User: The surface this minibinder covers is a helical stretch and a neighboring strand of antibiotic biosynthesis monooxygenase from Gluconobacter.

The target sequence is MSHAACVVAILTVSSDQARELELELVRCIVASRAEEGCQRYVISRDQDHAGRFTAEERWASTEAFEQHLETPHFRSLAALLDRLGASVQLMKVTPLDEISDAI

The starting binder is MRRRRRFIERLRRRLVDVFTNTGGDFERQEREIAEILREMRREGIDEAERLEEKLRRASSSGGLFSLIVEILQVLRRAA

Predicted starting complex, target first:
């Protein structure tokens, strides 16, 4: 039985690197939303912390999320995060209003 | 099912779990990745030694994240 994979990420770089990361994240939004398994992909900038961004994602399945990690656009983002020395926090989540079991 | 494909799938799942199950604990993530790379070396995956060197040099969670992505690519090619 296949279940959606919901993911929350927090990405943090120094404030002087924020613009570079933001440009790459915008590219990733366009490319990620074009992936077949992508159901939601929203990236936001923290209004009070330059260099901090959140991602809210929904993928049709765990396999779809794993495939996303292997795309060229994601690999480019990961390489940038490494170069910038970014802090990356990533969580698989269950939205409390979307809890579902097999029927 | 082929033994190599089961091995590869198991390691891919463990890699994704490193990010989502360690709460951002760098030392724990580093240790889990090292174990995975050791298993890859035992199975004859040539890139494991180079990746172990990259692991030793990693100093940020972004660096560990990038390394996991690179390991996924190596495992895809080894499948």
């Amino acid at each position: 039985m296949s279940h959606a994979a919901c993911v929350v990420a927090i990405l943090t770089v120094s404030s002087d690197q924020a613009r570079e990361l933001e440009l790459e994240l915008v590219r990733c939004i366009v490319a990620s939303r074009a992936e077949e398994g992508c159901q939601r992909y929203v990236i936001s900038r923290d209004q009070d912390h330059a260099g901090r961004f959140t991602a809210e994602e929904r993928w049709a399945s765990t396999e779809a999320f794993e495939q996303h990690l292997e795309t060229p656009h994601f690999r480019s983002l990961a390489a940038l995060l490494d170069r910038l020395g970014a802090s990356v926090q990533l969580m698989k989540v269950t939205p409390l209003d979307e809890i579902s079991d097999a029927i | 099912m082929r033994r190599r494909r089961r091995f590869i799938e198991r390691l891919r799942r463990r890699l994704v779990d490193v990010f989502t199950n360690t709460g951002g604990d760098f030392e724990r993530q580093e240790r889990e990745i090292a174990e995975i790379l050791r298993e890859m070396r035992r199975e004859g995956i040539d890139e494991a030694e180079r990746l172990e060197e990259k692991l030793r040099r990693a100093s940020s969670s972004g660096g560990l994240f990038s390394l996991i992505v690179e390991i996924l690519q190596v495992l895809r090619r080894a499948a």

How do they fit together?

Expert: The binder's first and fourth helices lie across target residues 65 to 92, with the binder's F65 against the target's F74, A78, L81, V88 and L90. All structures, and all verdicts on whether binding strengthens, weakens or holds, are computed rather than measured. Each mutant is compared with the current lead, initially the starting binder.

User: The binder's L72 rests against the target's L69. What does L72E do?

Expert: It is predicted to destabilize the complex severely. No reliable binding arrangement emerges, so contacts cannot be read. The new negative charge may be repelled by the target's nearby E70.

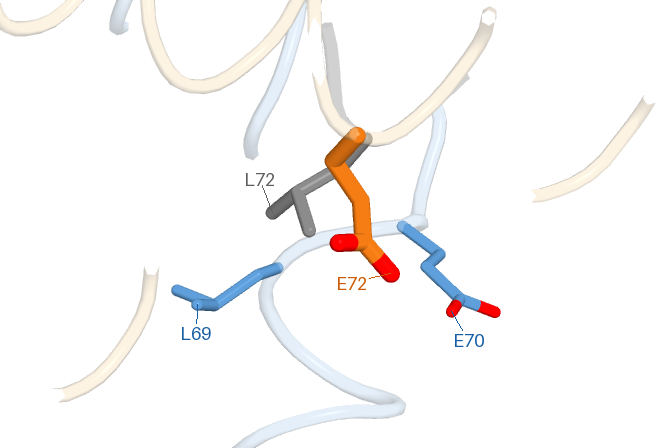
L72E is shown near target L69 and E70, with the old side chain gray, the new one orange and target residues blue. Each close-up shows one of several predicted models, with close polar atoms joined by dashes; the text goes by what most predictions agree on, which may be fewer bonds.

User: What about V16I+V69T? Binder V16 touches target F65, E66 and L69, while binder V69 touches F74, R75 and A78.

Expert: Predicted stability is essentially unchanged. I16 keeps all its partners and T69 keeps only F74, so similarly sized side chains seem tolerated. The lead stays.

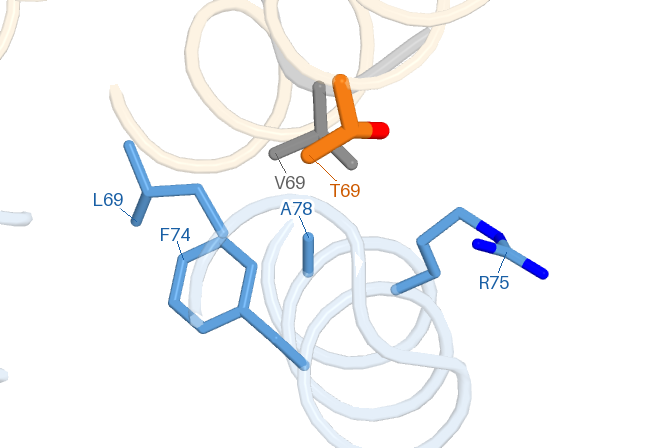
V69T is shown with target L69, F74, R75 and A78.

User: And F19W+L72Q? Binder F19 grazes target L90, and L72 has its contact with target L69.

Expert: The pair is predicted to destabilize the complex greatly. W19 reaches target L69, but Q72 only brushes L69 and E70. Binder R12 loses its salt bridge to E70, and V69 leaves R75 and A78. Those losses may matter, though neither substitution is isolated.

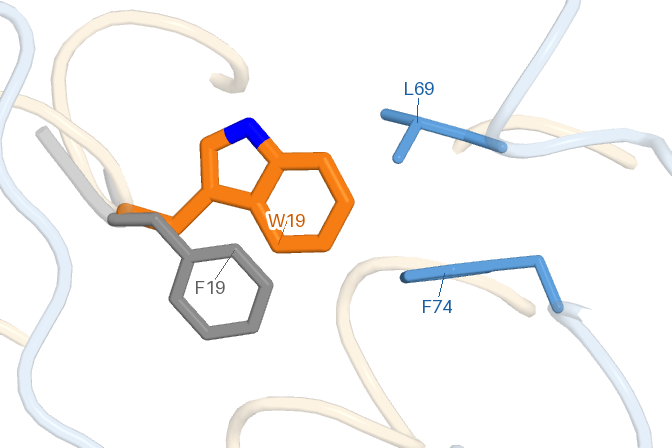
F19W is shown with target L69 and F74.

User: Binder S60 lies against target G85, and Q73 both packs against and hydrogen-bonds to target R75. How does S60K+Q73M fare?

Expert: This mutant is predicted to destabilize the complex. K60 finds no lasting partner, and M73 keeps only the packing. Hydrogen bonds form to target D82, but binder S61 and G62 lose theirs to the backbone of V88 and A86, and binder F65 leaves F74. The exchange is apparently unfavorable.

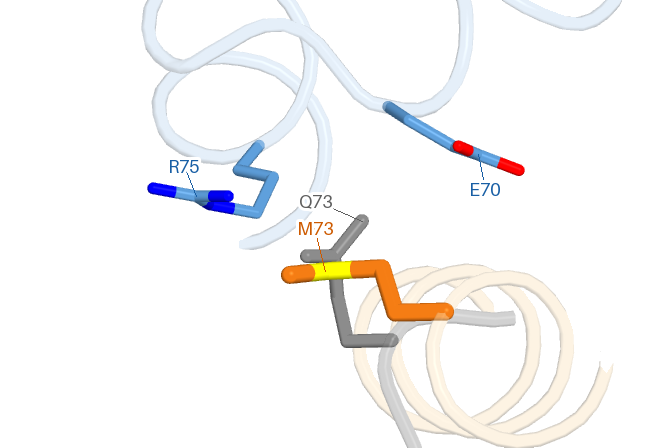
Q73M is shown with target E70 and R75.

User: What happens with G63K+R76K? Binder G63 hardly reaches target D82, and R76 forms a salt bridge with target E70.

Expert: The prediction is a less stable complex. K63 gains a salt bridge to D82, while the shorter K76 scarcely meets E70. Either substitution could be responsible.

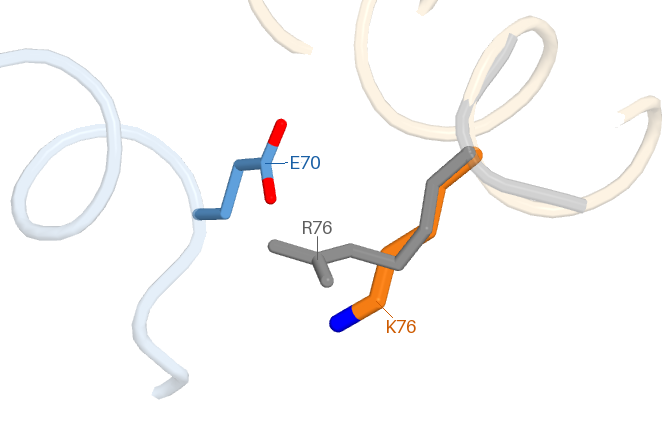
R76K is shown with target E70.

User: Then what does G63K do alone, from that same faint contact with D82?

Expert: It too is predicted to destabilize the complex, so R76K need not explain the previous loss. K63 packs against D82 and forms the salt bridge, and binder T20 and S66 gain contacts. The contacts do not explain the result, and an added salt bridge is no guarantee of improvement.

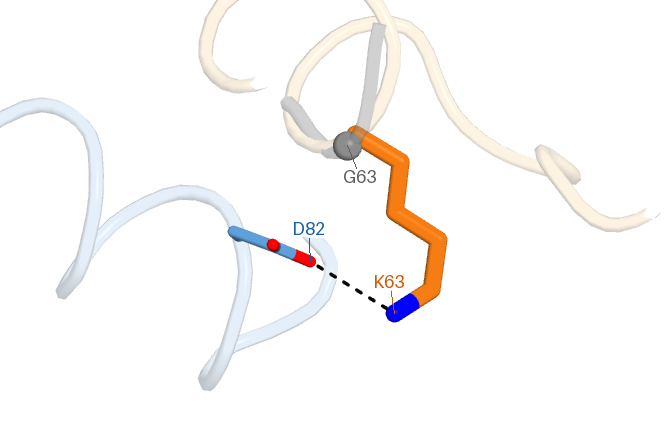
G63K is shown with target D82.

User: Binder S61 hydrogen-bonds to the backbone of target V88. What about S61V?

Expert: A large destabilization is predicted. Valine only skims A86 and V88, and binder S60 comes away from G85. With no hydroxyl, valine cannot make serine's hydrogen bond, which probably anchors this end of the helix.

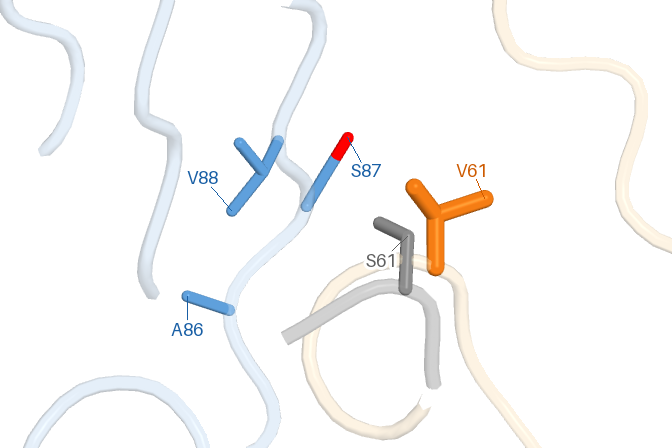
S61V is shown with target A86, S87 and V88.

User: Binder S66 sits against target A78 and D82. How does S66N do?

Expert: It is predicted to stabilize the complex and becomes the current lead. Asparagine keeps both contacts and adds hydrogen bonds to D82 and the backbone of A79. Its longer amide side chain probably reaches partners that serine reaches poorly.

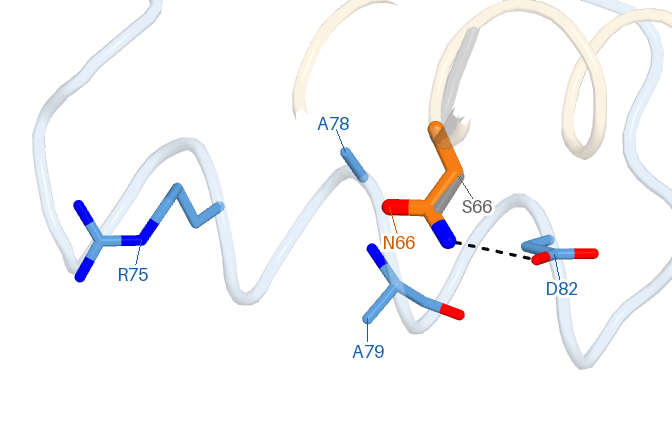
S66N is shown with target R75, A78, A79 and D82.

User: What of S61T+G63A, where S61 bonds to target V88's backbone and G63 grazes D82?

Expert: Together they are predicted to stabilize the complex, and both join S66N in the current lead. T61 keeps the hydrogen bond and also packs on V88, A63 still just grazes D82, and binder N66 now rests on A79. Threonine offers valine's branched shape with a hydroxyl, while alanine may steady the helix, so the credit cannot be divided.

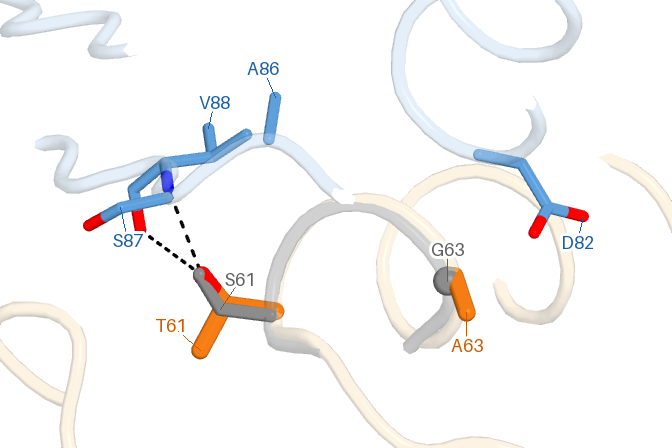
S61T and G63A are shown with target D82, A86, S87 and V88.

User: Binder F19 now contacts target L69 and L90, and T20 contacts K92. What does F19I+T20S change?

Expert: Predicted stability stays about level, and the lead is retained. I19 touches only L69, S20 still meets K92, and binder N66 loses its packing on A79. An aromatic ring seems dispensable at 19.

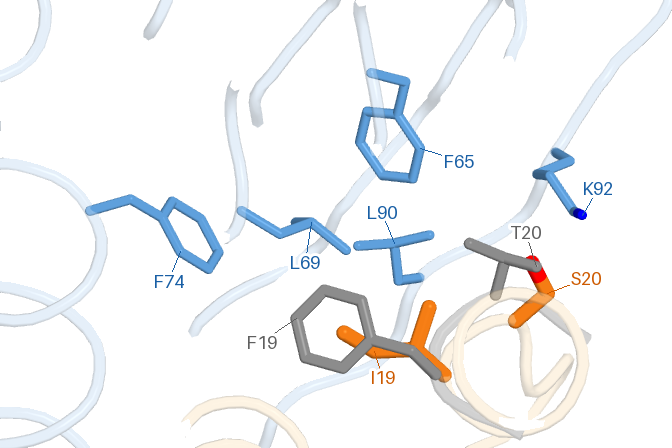
T20S and F19I are shown with target F65, L69, F74, L90 and K92.

User: And F19W+S60N, with F19 on target L69 and L90, and S60 on G85?

Expert: The complex is predicted to be about as stable as before, so neither is kept. W19 adds target F74 and N60 stays on G85, while binder V16 leaves L69 and N66 stops packing on A79. Tolerance of tryptophan here points to L72Q in the earlier pair, although the lead has since changed.

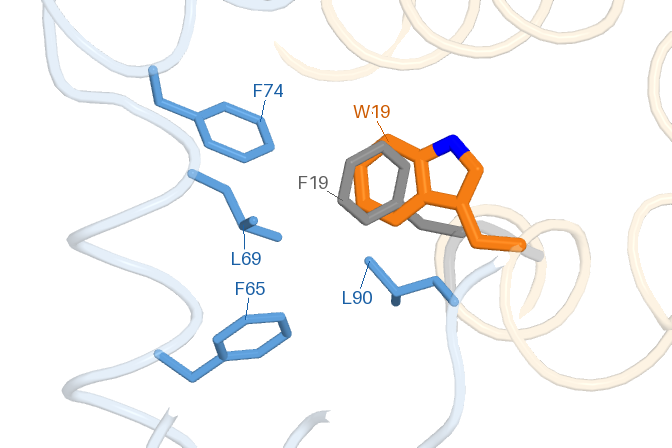
F19W is shown with target F65, L69, F74 and L90.

User: How about F19L+L72R? Both old residues touch target L69, and F19 also touches L90.

Expert: This pair is predicted to stabilize the complex and enters the current lead. L19 has only faint contact with L69 and L90, and the packing of binder V16 on L69 and N66 on A79 is lost. However, R72 forms a salt bridge with target E70, and binder Q73 hydrogen-bonds to E70 too. Charge complementarity is a plausible reason, consistent with L72E, but arginine is not tested alone.

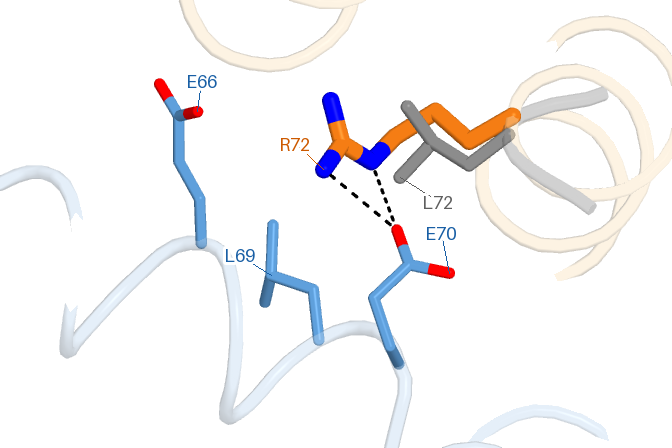
L72R is shown with target E66, L69 and E70.

User: Binder L19 brushes target L69 and L90, and G24 brushes V88 and Q89. What follows from L19Y+G24R?

Expert: The predictions show a sharply destabilized complex. Y19 packs on target F65 and L90, and R24 has no consistent partner. Binder T20 and N21 gain strand contacts, but V16 leaves target F65, and binder F65 leaves A78 and L81. Since large rings can fit at 19, the tyrosine hydroxyl or the loss of a flexible loop glycine may be shifting the fit.

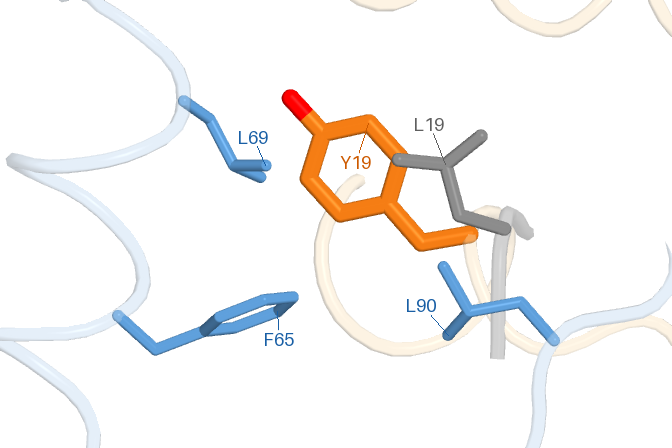
L19Y is shown with target F65, L69 and L90.

User: Binder G23 hydrogen-bonds through its backbone to target Q89, and S60 rests on G85. What about G23N+S60T?

Expert: No real change in stability is predicted, and the lead stands. N23 hydrogen-bonds to Q89 and T60 rests on G85, apparently replacing like with like.

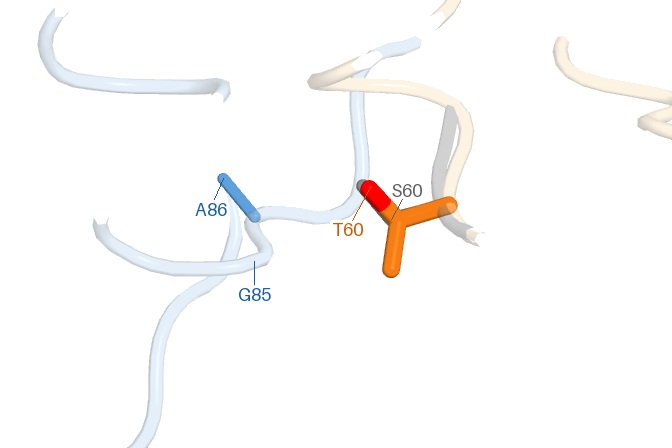
S60T is shown with target G85 and A86.

User: And G23N alone, replacing the glycine bonded to Q89?

Expert: Predicted stability again holds steady. Here N23 makes only a glancing contact with Q89, suggesting that this hydrogen bond contributes little.

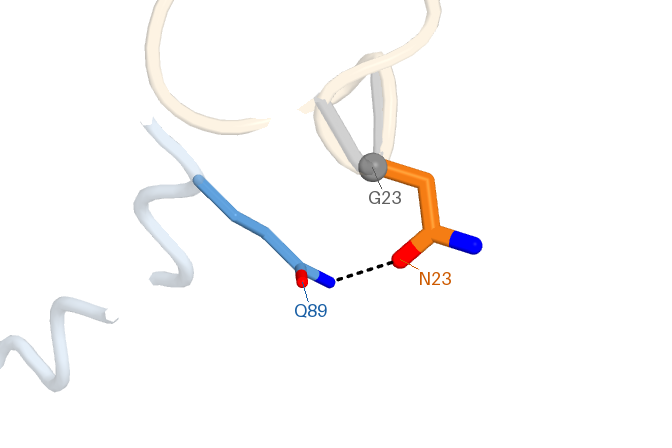
G23N is shown with target Q89.

User: And S60T alone, at the contact with G85?

Expert: It is predicted to be neutral as well. Threonine keeps that contact, and its extra methyl seems to add nothing. Neither single substitution is kept.

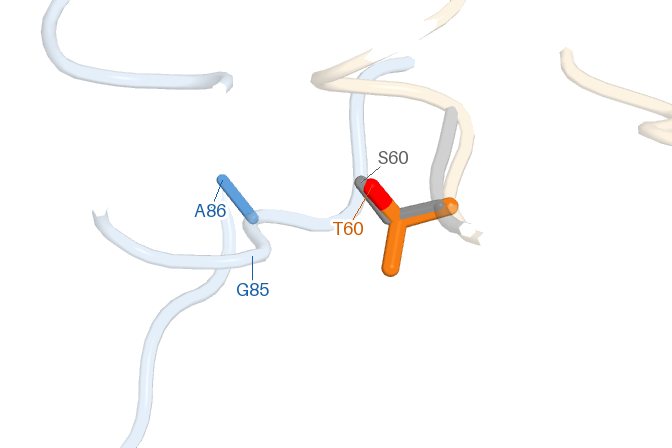
S60T on its own is shown with target G85 and A86.

User: Binder R12 has a salt bridge to target E70, and V69 packs against F74, R75 and A78. How does R12N+V69Q fare?

Expert: It is predicted to destabilize the complex substantially. N12 has no stable contact, and Q69 keeps only F74. Binder V16 leaves target F65 and E66, and binder F65 leaves L90. Because T69 lost the same partners as Q69 in a neutral mutant, the missing charge or glutamine's greater length is the likelier cause.

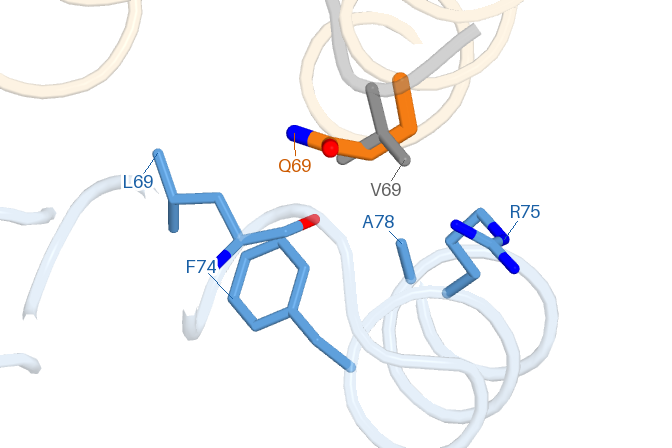
V69Q is shown with target L69, F74, R75 and A78.

User: Binder E39, in the second helix, has no lasting target contact. What does E39G do?

Expert: Predicted stability is much the same, so the lead remains. Glycine makes no lasting contact either, as expected away from the interface.

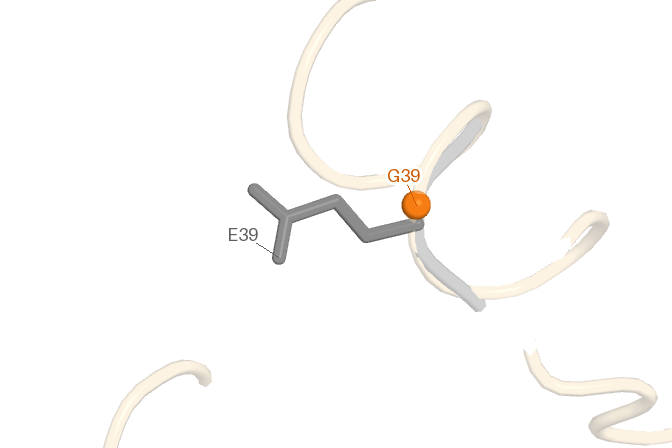
E39G is shown, with no target residue near enough to draw.

User: What about R12F+G62I? Binder R12 pairs with target E70, and G62 makes a backbone-to-backbone hydrogen bond with A86.

Expert: A severe destabilization is predicted, with no dependable bound structure. Phenylalanine cannot form the salt bridge, and isoleucine may crowd a spot where the backbones meet. The two effects cannot be separated.

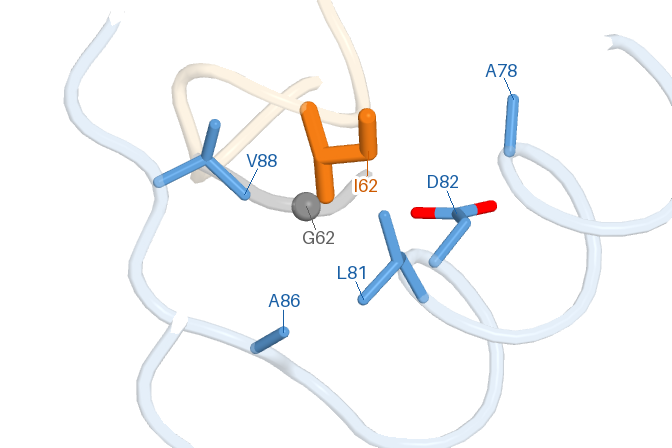
G62I is shown with target A78, L81, D82, A86 and V88.

User: Which design comes out best overall?

Expert: The one carrying F19L+S61T+G63A+S66N+L72R, which is predicted to form a far more stable complex than the start, with a confidently modelled interface.

Its sequence is MRRRRRFIERLRRRLVDVLTNTGGDFERQEREIAEILREMRREGIDEAERLEEKLRRASSTGALFNLIVEIRQVLRRAA

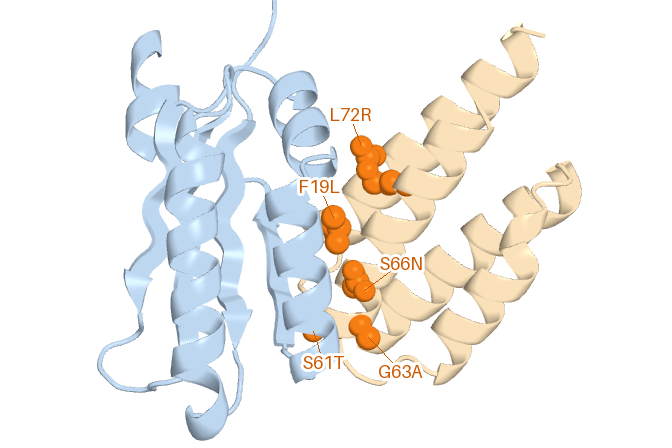
The final complex shows the target in pale blue, the binder in pale orange and side chains that differ from the start as orange spheres.

User: So what does this target want from a binder?

Expert: The predictions favor a hydrophobic center with polar anchors on either side. Binder F65, never varied, covers target F74, A78, L81, V88 and L90, flanked by compact side chains at 16 and 69. On one side, binder R12, R72 and R76 surround target E70 with positive charge, joined by a hydrogen bond from Q73. On the other, the models favor a hydroxyl at 61 for the V88 backbone, glycine at 62 against A86, a small residue at 63, and asparagine at 66 for A79 and D82. Binder D17, also never varied, pairs with target K92.

Position 19 accepts several hydrophobic side chains, and 60 several small polar ones. The predictions argue against glutamate at 72, valine at 61 and lysine at 63. Replacing R12, G24 or G62 also looks risky, though that evidence comes only from paired substitutions.